# Engineering a minibinder against GemA

The target is the regulatory protein GemA from Burkholderiaceae.

Target sequence: MLIAKTTLSKIHIAKQQLAMTDDEYRTVLHSVAGVSSAKDLTPEGAHKLLKHFERCGFKPKRTVGRRPSMDGSRAQRLQKIEALLADAGRPWDYLSGMVKRICKVDAIEFCDGQMLGKLITALQVDANRRREVRDGPA

Starting binder sequence: SSEEERERLFEEIIEKESEFLDAVSEAATAGDMEKALEAVDKSKNKLAKAMMKAGYSKQEAYDMIQDLLIETLDNQ

In silico complex, binder last:
Amino acid sequence: MLIAKTTLSKIHIAKQQLAMTDDEYRTVLHSVAGVSSAKDLTPEGAHKLLKHFERCGFKPKRTVGRRPSMDGSRAQRLQKIEALLADAGRPWDYLSGMVKRICKVDAIEFCDGQMLGKLITALQVDANRRREVRDGPA
Amino acid sequence: SSEEERERLFEEIIEKESEFLDAVSEAATAGDMEKALEAVDKSKNKLAKAMMKAGYSKQEAYDMIQDLLIETLDNQ
Repeated sequence: MLIAKTTLSKIHIAKQQLAMTDDEYRTVLHSVAGVSSAKDLTPEGAHKLLKHFERCGFKPKRTVGRRPSMDGSRAQRLQKIEALLADAGRPWDYLSGMVKRICKVDAIEFCDGQMLGKLITALQVDANRRREVRDGPA
Repeated sequence: SSEEERERLFEEIIEKESEFLDAVSEAATAGDMEKALEAVDKSKNKLAKAMMKAGYSKQEAYDMIQDLLIETLDNQ
């Protein structure tokens, strides 16, 4: 068995939420993960399958609770981004793809605080990833 | 059994994935960005460790996590 029972449950919930017929479901299993049954999924296959379902409108269970209001100025967030770029040795142009994809605007000057928060999160995780792969907890 | 341990390991991956995705979503709108990013990093490392226990290489684990991150941010 290569996949967890809770993962199987999520997949079956997604099938039900999307109102898929058994034939549609089996077609997606074959096309996305190359298997005839969810029990044969690898963790990678299950991940691809759940991502596919999310694109089709499957919405995972939401975290219960209030999302806090945004704090901090736009200028402070831009300063954080600048520091992360400098630490990584990367120019502002490095962000152009992320700004368009994640923030859905053409340039960073059109980003609001939430959009800048997304960029900071991506840059910080990438910085930590580079450290983990190079220096790592190994 | 070996099969039961593999099931437990993959259940751990899904649990840590959920925690990581929740932390990422919260960080984008957090009032305390420093604290939120710390939670993202902690959950990321737990997820990577769970993936490696299940047999993924370090490179595979962090590449999968990077893809997960970008997809989550893209869909907000």

Every structure and outcome here is a computed prediction, not a laboratory measurement.

## The surfaces of the binder's helices

For the binder's E34W mutant, we expect weaker binding than for the parent, meaning the best design so far. E34, on helix 2, has no lasting contact with GemA, and with tryptophan there the binder cannot be placed reliably. The contacts do not explain the loss.

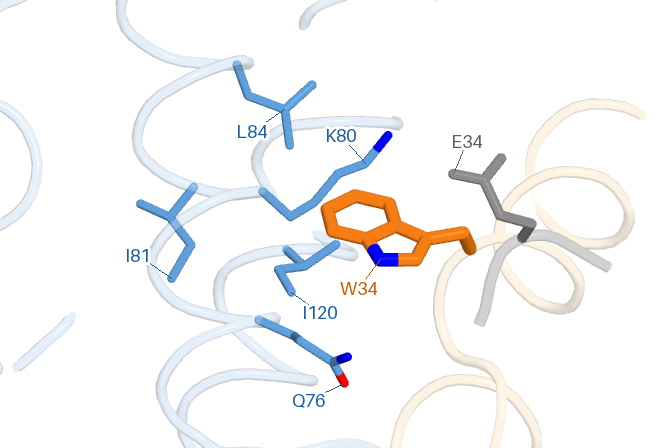
E34W is overlaid on the parent's pose, with the old side chain gray, the new one orange and GemA residues, including K80, L84 and I120, blue. Here and below, any dashes link polar atoms that lie close in one sampled model; the text counts only contacts that most of the models share.

With E3D+E71Q, the binder's predicted hold loosens greatly. E3 on helix 1 makes no regular contact, while E71 on helix 3 grazes GemA's R101. The mutant's placement is uncertain. Losing a negative charge near that arginine may matter, but neither change is tested alone.

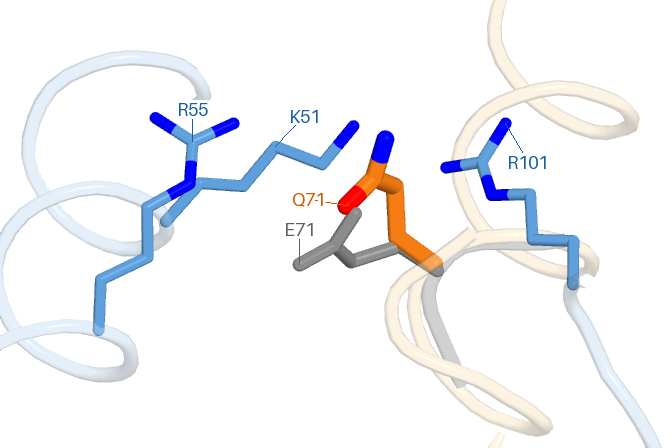
E71Q is overlaid on the parent's pose, with GemA's K51, R55 and R101.

Should T29K be adopted, the target is expected to be held more weakly. T29, at the end of helix 1, rests against GemA's Q114, whereas the lysine mutant finds no convincing fit. A long, charged side chain may suit this spot less than compact threonine.

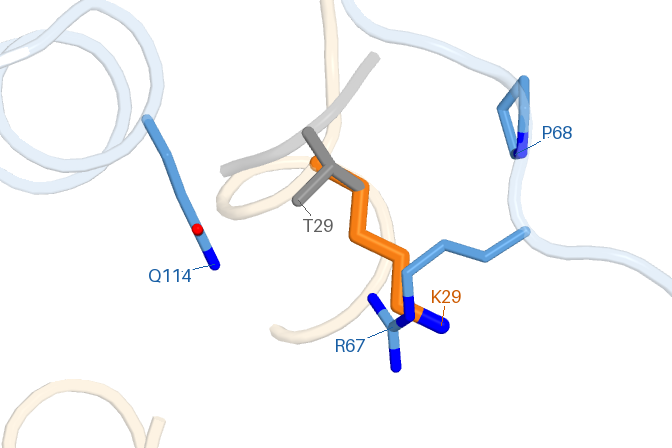
T29K is set on the parent's pose, with GemA's R67, P68 and Q114.

For R6N+D22S+L68K, we expect weaker binding than the parent's. On helix 1, R6 brushes GemA's M1 and D22 has no regular partner, nor does L68 on helix 3. The mutant's position is unresolved, and the cause is unclear.

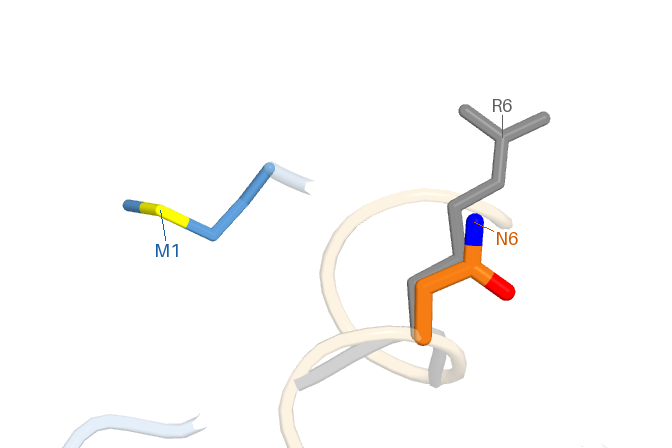
R6N is set on the parent's pose, with GemA's M1.

With Y56H, the predicted hold is about unchanged. The binder shifts, but neither ring at this loop position keeps in contact with GemA, which probably explains the tolerance. The change is not kept.

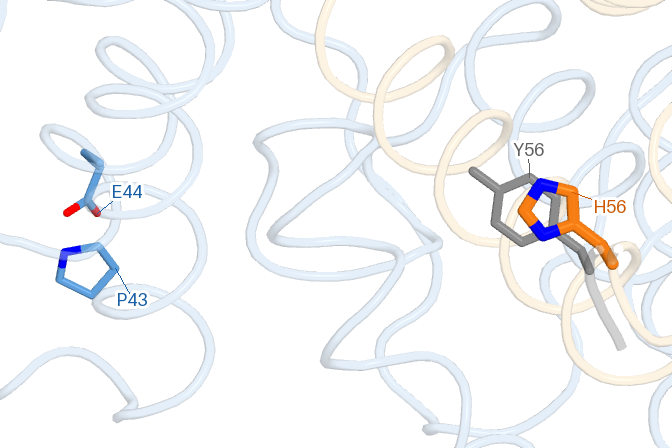
Y56H is shown with GemA's P43 and E44.

Should E11L+T29D+Q66D be adopted, we predict that the target will be held far more weakly. E11 on helix 1 lacks a stable contact, but T29 meets GemA's Q114, and Q66 on helix 3 lies against GemA's R129. No reliable complex emerges, perhaps because both contacting residues become short, charged aspartates.

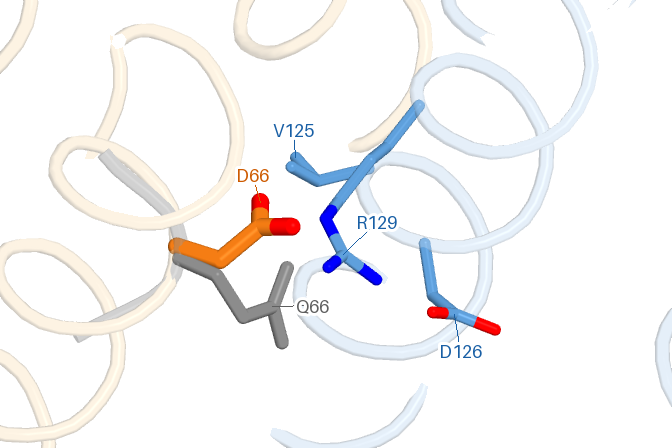
Q66D is overlaid on the parent's pose, with GemA's V125, D126 and R129.

For E11Y+D67W, binding is expected to be weaker than the parent's. Neither E11 nor D67, on helix 3, engages GemA consistently, and with aromatic rings replacing them the binder has no clear placement.

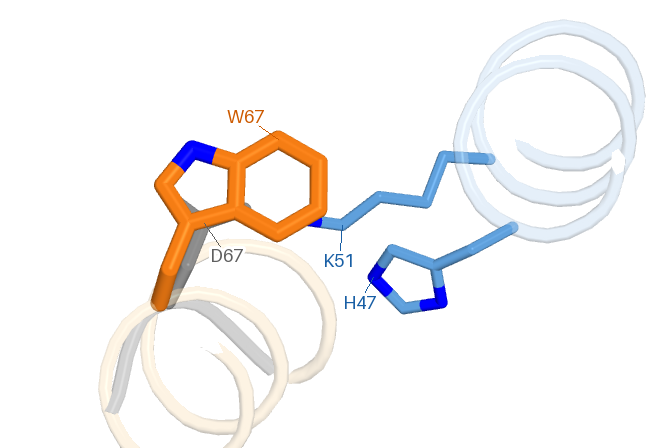
D67W is set on the parent's pose, with GemA's H47 and K51.

With D67V alone, the modelled hold loosens sharply. Again the placement is doubtful, and D67 has no lasting contact whose loss would explain it. Both replacements at 67 remove a negative charge, and valine also favors helices poorly, so charge or helix stability may contribute. The starting design remains the parent.

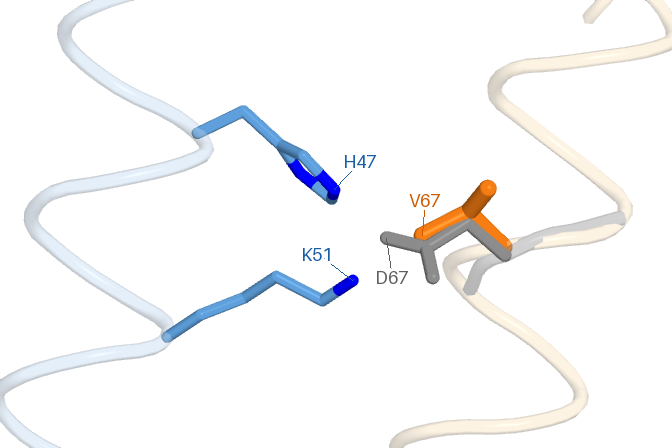
D67V is overlaid on the parent's pose, with GemA's H47 and K51.

## Helix 2 and its neighbors

Should K44A be adopted, the target is predicted to be held far more tightly. K44, on helix 2, skims GemA's V125, N128, R129 and E132, while alanine only grazes N128. The binder shifts, bringing its F20 onto GemA's V125 and its V24 onto GemA's T121. Binder D41 moves its hydrogen bond from GemA's N128 to Q124, binder L37 stops packing against T121, and binder Q76 loses its backbone hydrogen bond to GemA's K118.

The lysine's length, or its positive charge near R129, probably keeps the nonpolar side of helix 1 from settling onto the target. K44A becomes the parent.

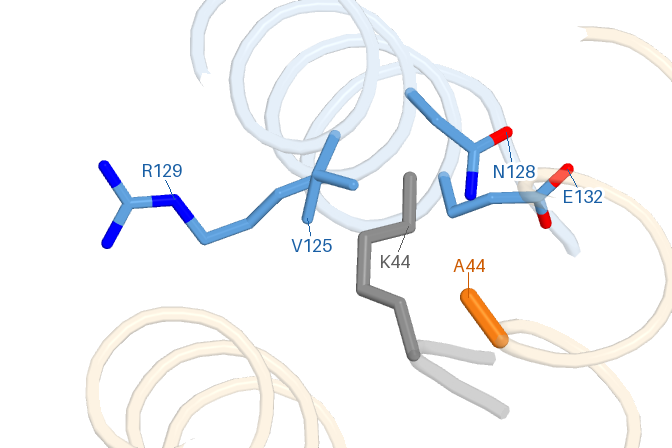
K44A is shown with GemA's V125, N128, R129 and E132.

For A27P+M33L+Y62A, we expect much weaker binding than the new parent's. Y62 on helix 3 spans GemA's R129, E132 and V133, but alanine keeps only R129. On helix 2, M33 packs against GemA's I120, which leucine merely brushes. The binder shifts, and although its N45 gains a hydrogen bond to R129, its D41 loses a salt bridge to GemA's R131 and its K58 loses hydrogen bonds to the target backbone. Proline at 27 meets GemA's T121 more fully than alanine does, yet may distort helix 1. Any of these changes could contribute.

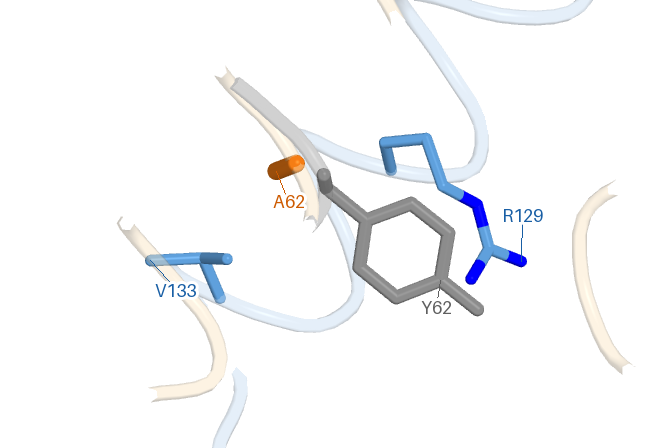
Y62A is shown with GemA's R129 and V133, the parent overlaid on the mutant's pose.

With L37V+L69H+Q76V, the predicted hold loosens greatly, and the binder docks differently. L37 lies against GemA's I120 and Q124, whereas V37 meets its K118, T121 and A122. L69 on helix 3 covers GemA's T121, A122 and V125, whereas H69 moves to I120. The binder's terminal residue, 76, loses its contact with K118. Polar histidine may fit poorly on the largely nonpolar patch that leucine covers.

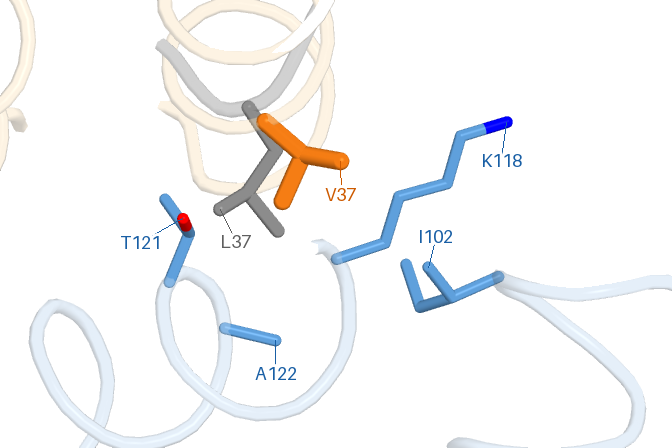
L37V is shown with GemA's K118, T121 and A122, the parent overlaid on the mutant's pose.

## Helix 3 and the turn between helices 1 and 2

Should A28V+L69I+D74H be adopted, we expect the target to be held more tightly. A28, late in helix 1, makes only glancing contacts, while the larger valine sits against GemA's G117 and K118, plausibly filling the room that glycine leaves. I69 keeps GemA's T121 and V125 but gives up A122. Near the end of helix 3, H74 forfeits aspartate's salt bridges to GemA's R101 and K104, but hydrogen-bonds to the R101 backbone, leans on K104 and keeps its own backbone bond to that lysine. The changes pass together into the parent, their separate effects unknown.

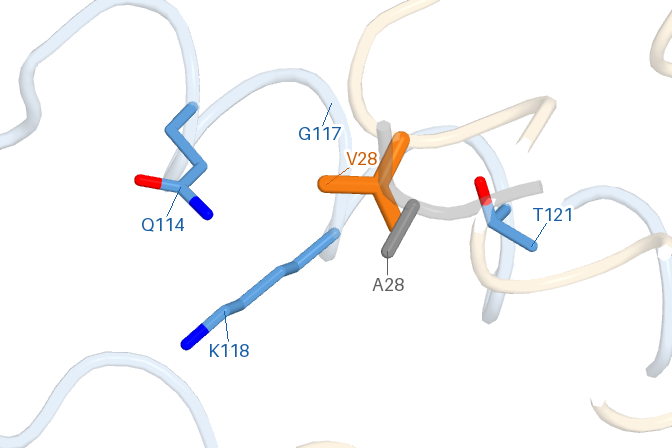
A28V is shown with GemA's Q114, G117, K118 and T121.

For M33Q+D63Y+I65V, predicted binding is on par with the parent's. Q33 loses methionine's packing against GemA's K80 and I120. On helix 3, Y63 only grazes GemA's R129, where D63 forms a salt bridge, and Q66 stops packing on that arginine. Either residue at 65 brushes GemA's V125. The lost contacts seem dispensable, unless the changes offset one another. The parent stays.

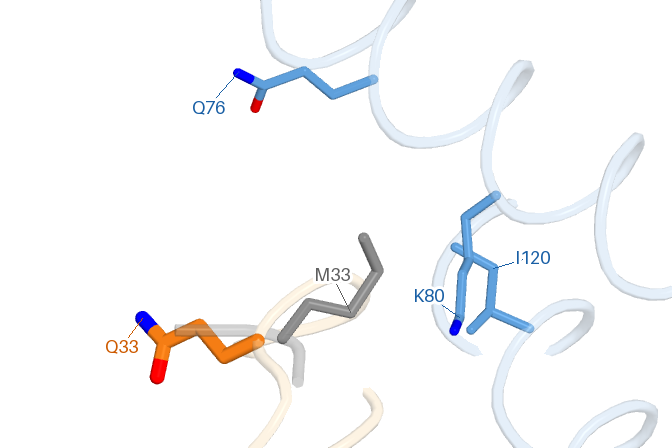
M33Q is shown with GemA's Q76, K80 and I120.

With I69A+H74E, the modelled hold tightens. A69 retains GemA's V125 but not T121. E74 trades histidine's hydrogen bonds and its contact with GemA's K104 for packing and a salt bridge with R101. Binder Q66 now hydrogen-bonds to GemA's R129 and to the side chain, rather than the backbone, of D126. Binder L73 gains a backbone hydrogen bond to GemA's K118 while leaving I102, and binder V28 comes off GemA's G117.

Glutamate's reach and charge may suit R101, and alanine may let helix 3 sit closer, though neither is isolated. This mutant becomes the parent.

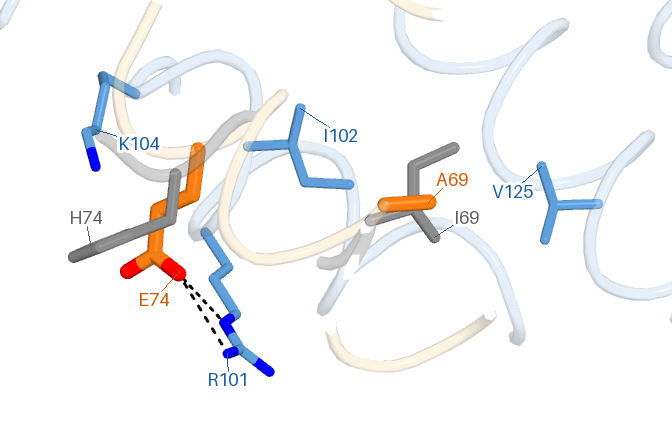
I69A+H74E is shown with GemA's R101, I102, K104 and V125, the earlier binder overlaid on the mutant's pose.

Should M33E+M64E+A69W be adopted, the target is predicted to be held far more weakly. In the parent, M33 rests on GemA's K80 and I120, A69 meets GemA's V125, and M64 on helix 3 has no regular partner. The mutant cannot be positioned reliably. Tryptophan may be too bulky at 69, or the new charges may disturb the binder's own packing.

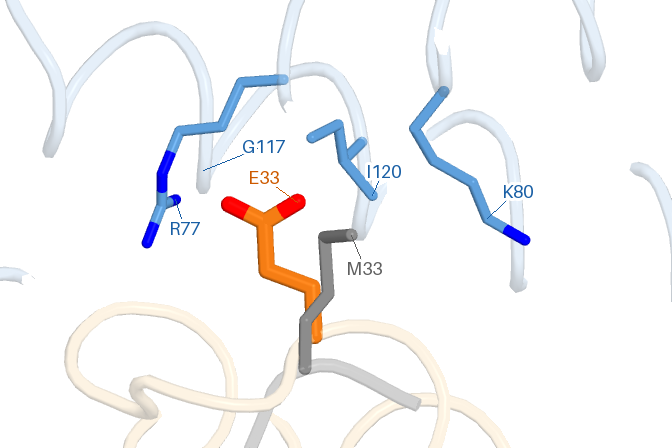
M33E is set on the parent's pose, with GemA's R77, K80 and I120.

For E3K+V40L+Q66D, we expect binding far weaker than the parent's. The binder takes another orientation, in which D66 lies against GemA's G117, without glutamine's hydrogen bonds to D126 and R129. Binder position 40, on helix 2, grazes GemA's T121 instead of V125, and position 3 still has no lasting contact. Aspartate is shorter, lacks glutamine's hydrogen bond donor and may repel D126, making it a plausible but unproven cause.

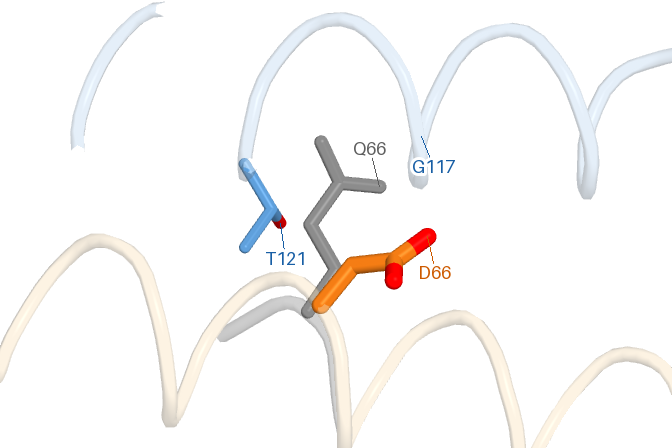
Q66D is shown with GemA's G117 and T121, the parent overlaid on the mutant's pose.

With L68A+A69K, the predicted hold loosens sharply. The binder again docks differently: A68 meets GemA's T63, where L68 has no stable partner, and K69 packs against and hydrogen-bonds to GemA's T121 in place of alanine's contact with V125. A long, charged side chain probably fits badly against that valine. The parent is retained.

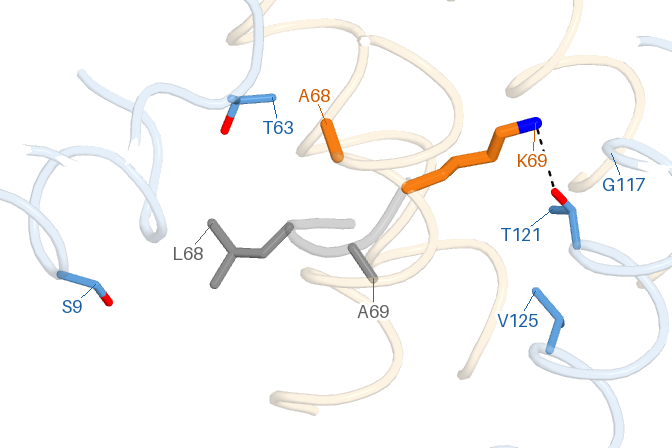
L68A+A69K is shown with GemA's T63, G117, T121 and V125.

## The interface as a whole

The best design carries A28V+K44A+L69A+D74E relative to the start and is predicted to bind far more strongly.

Final binder sequence: SSEEERERLFEEIIEKESEFLDAVSEAVTAGDMEKALEAVDKSANKLAKAMMKAGYSKQEAYDMIQDLAIETLENQ

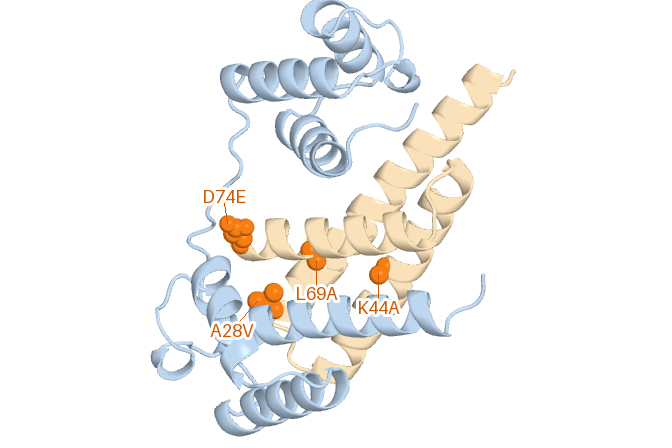
The final complex shows GemA in pale blue, the binder in pale orange and side chains differing from the start as orange spheres.

The predictions favor a binder that covers GemA's helix around K118 to V125 with nonpolar side chains, here F20, V24, V28, L37, A69 and L73. Alanine at binder position 44 is the clearest single gain. Valine at 28, alanine at 69 and glutamate at 74 are favored only as parts of combinations.

Around this center, the favored design pairs binder E74 with GemA's R101 and binder D41 with GemA's R131. The amide of binder Q66 links GemA's D126 and R129, and the ring of binder Y62 spreads over R129, E132 and V133. Binder M33 and D63 appear more replaceable.

Among binder changes, the predictions argue against lysine at 29 or 44, tryptophan at 34 and valine at 67, so even positions without steady contacts need care. On the less direct evidence of combined changes, they also disfavor histidine, tryptophan or lysine at 69, aspartate at 29 or 66, proline at 27 and removal of the ring at 62.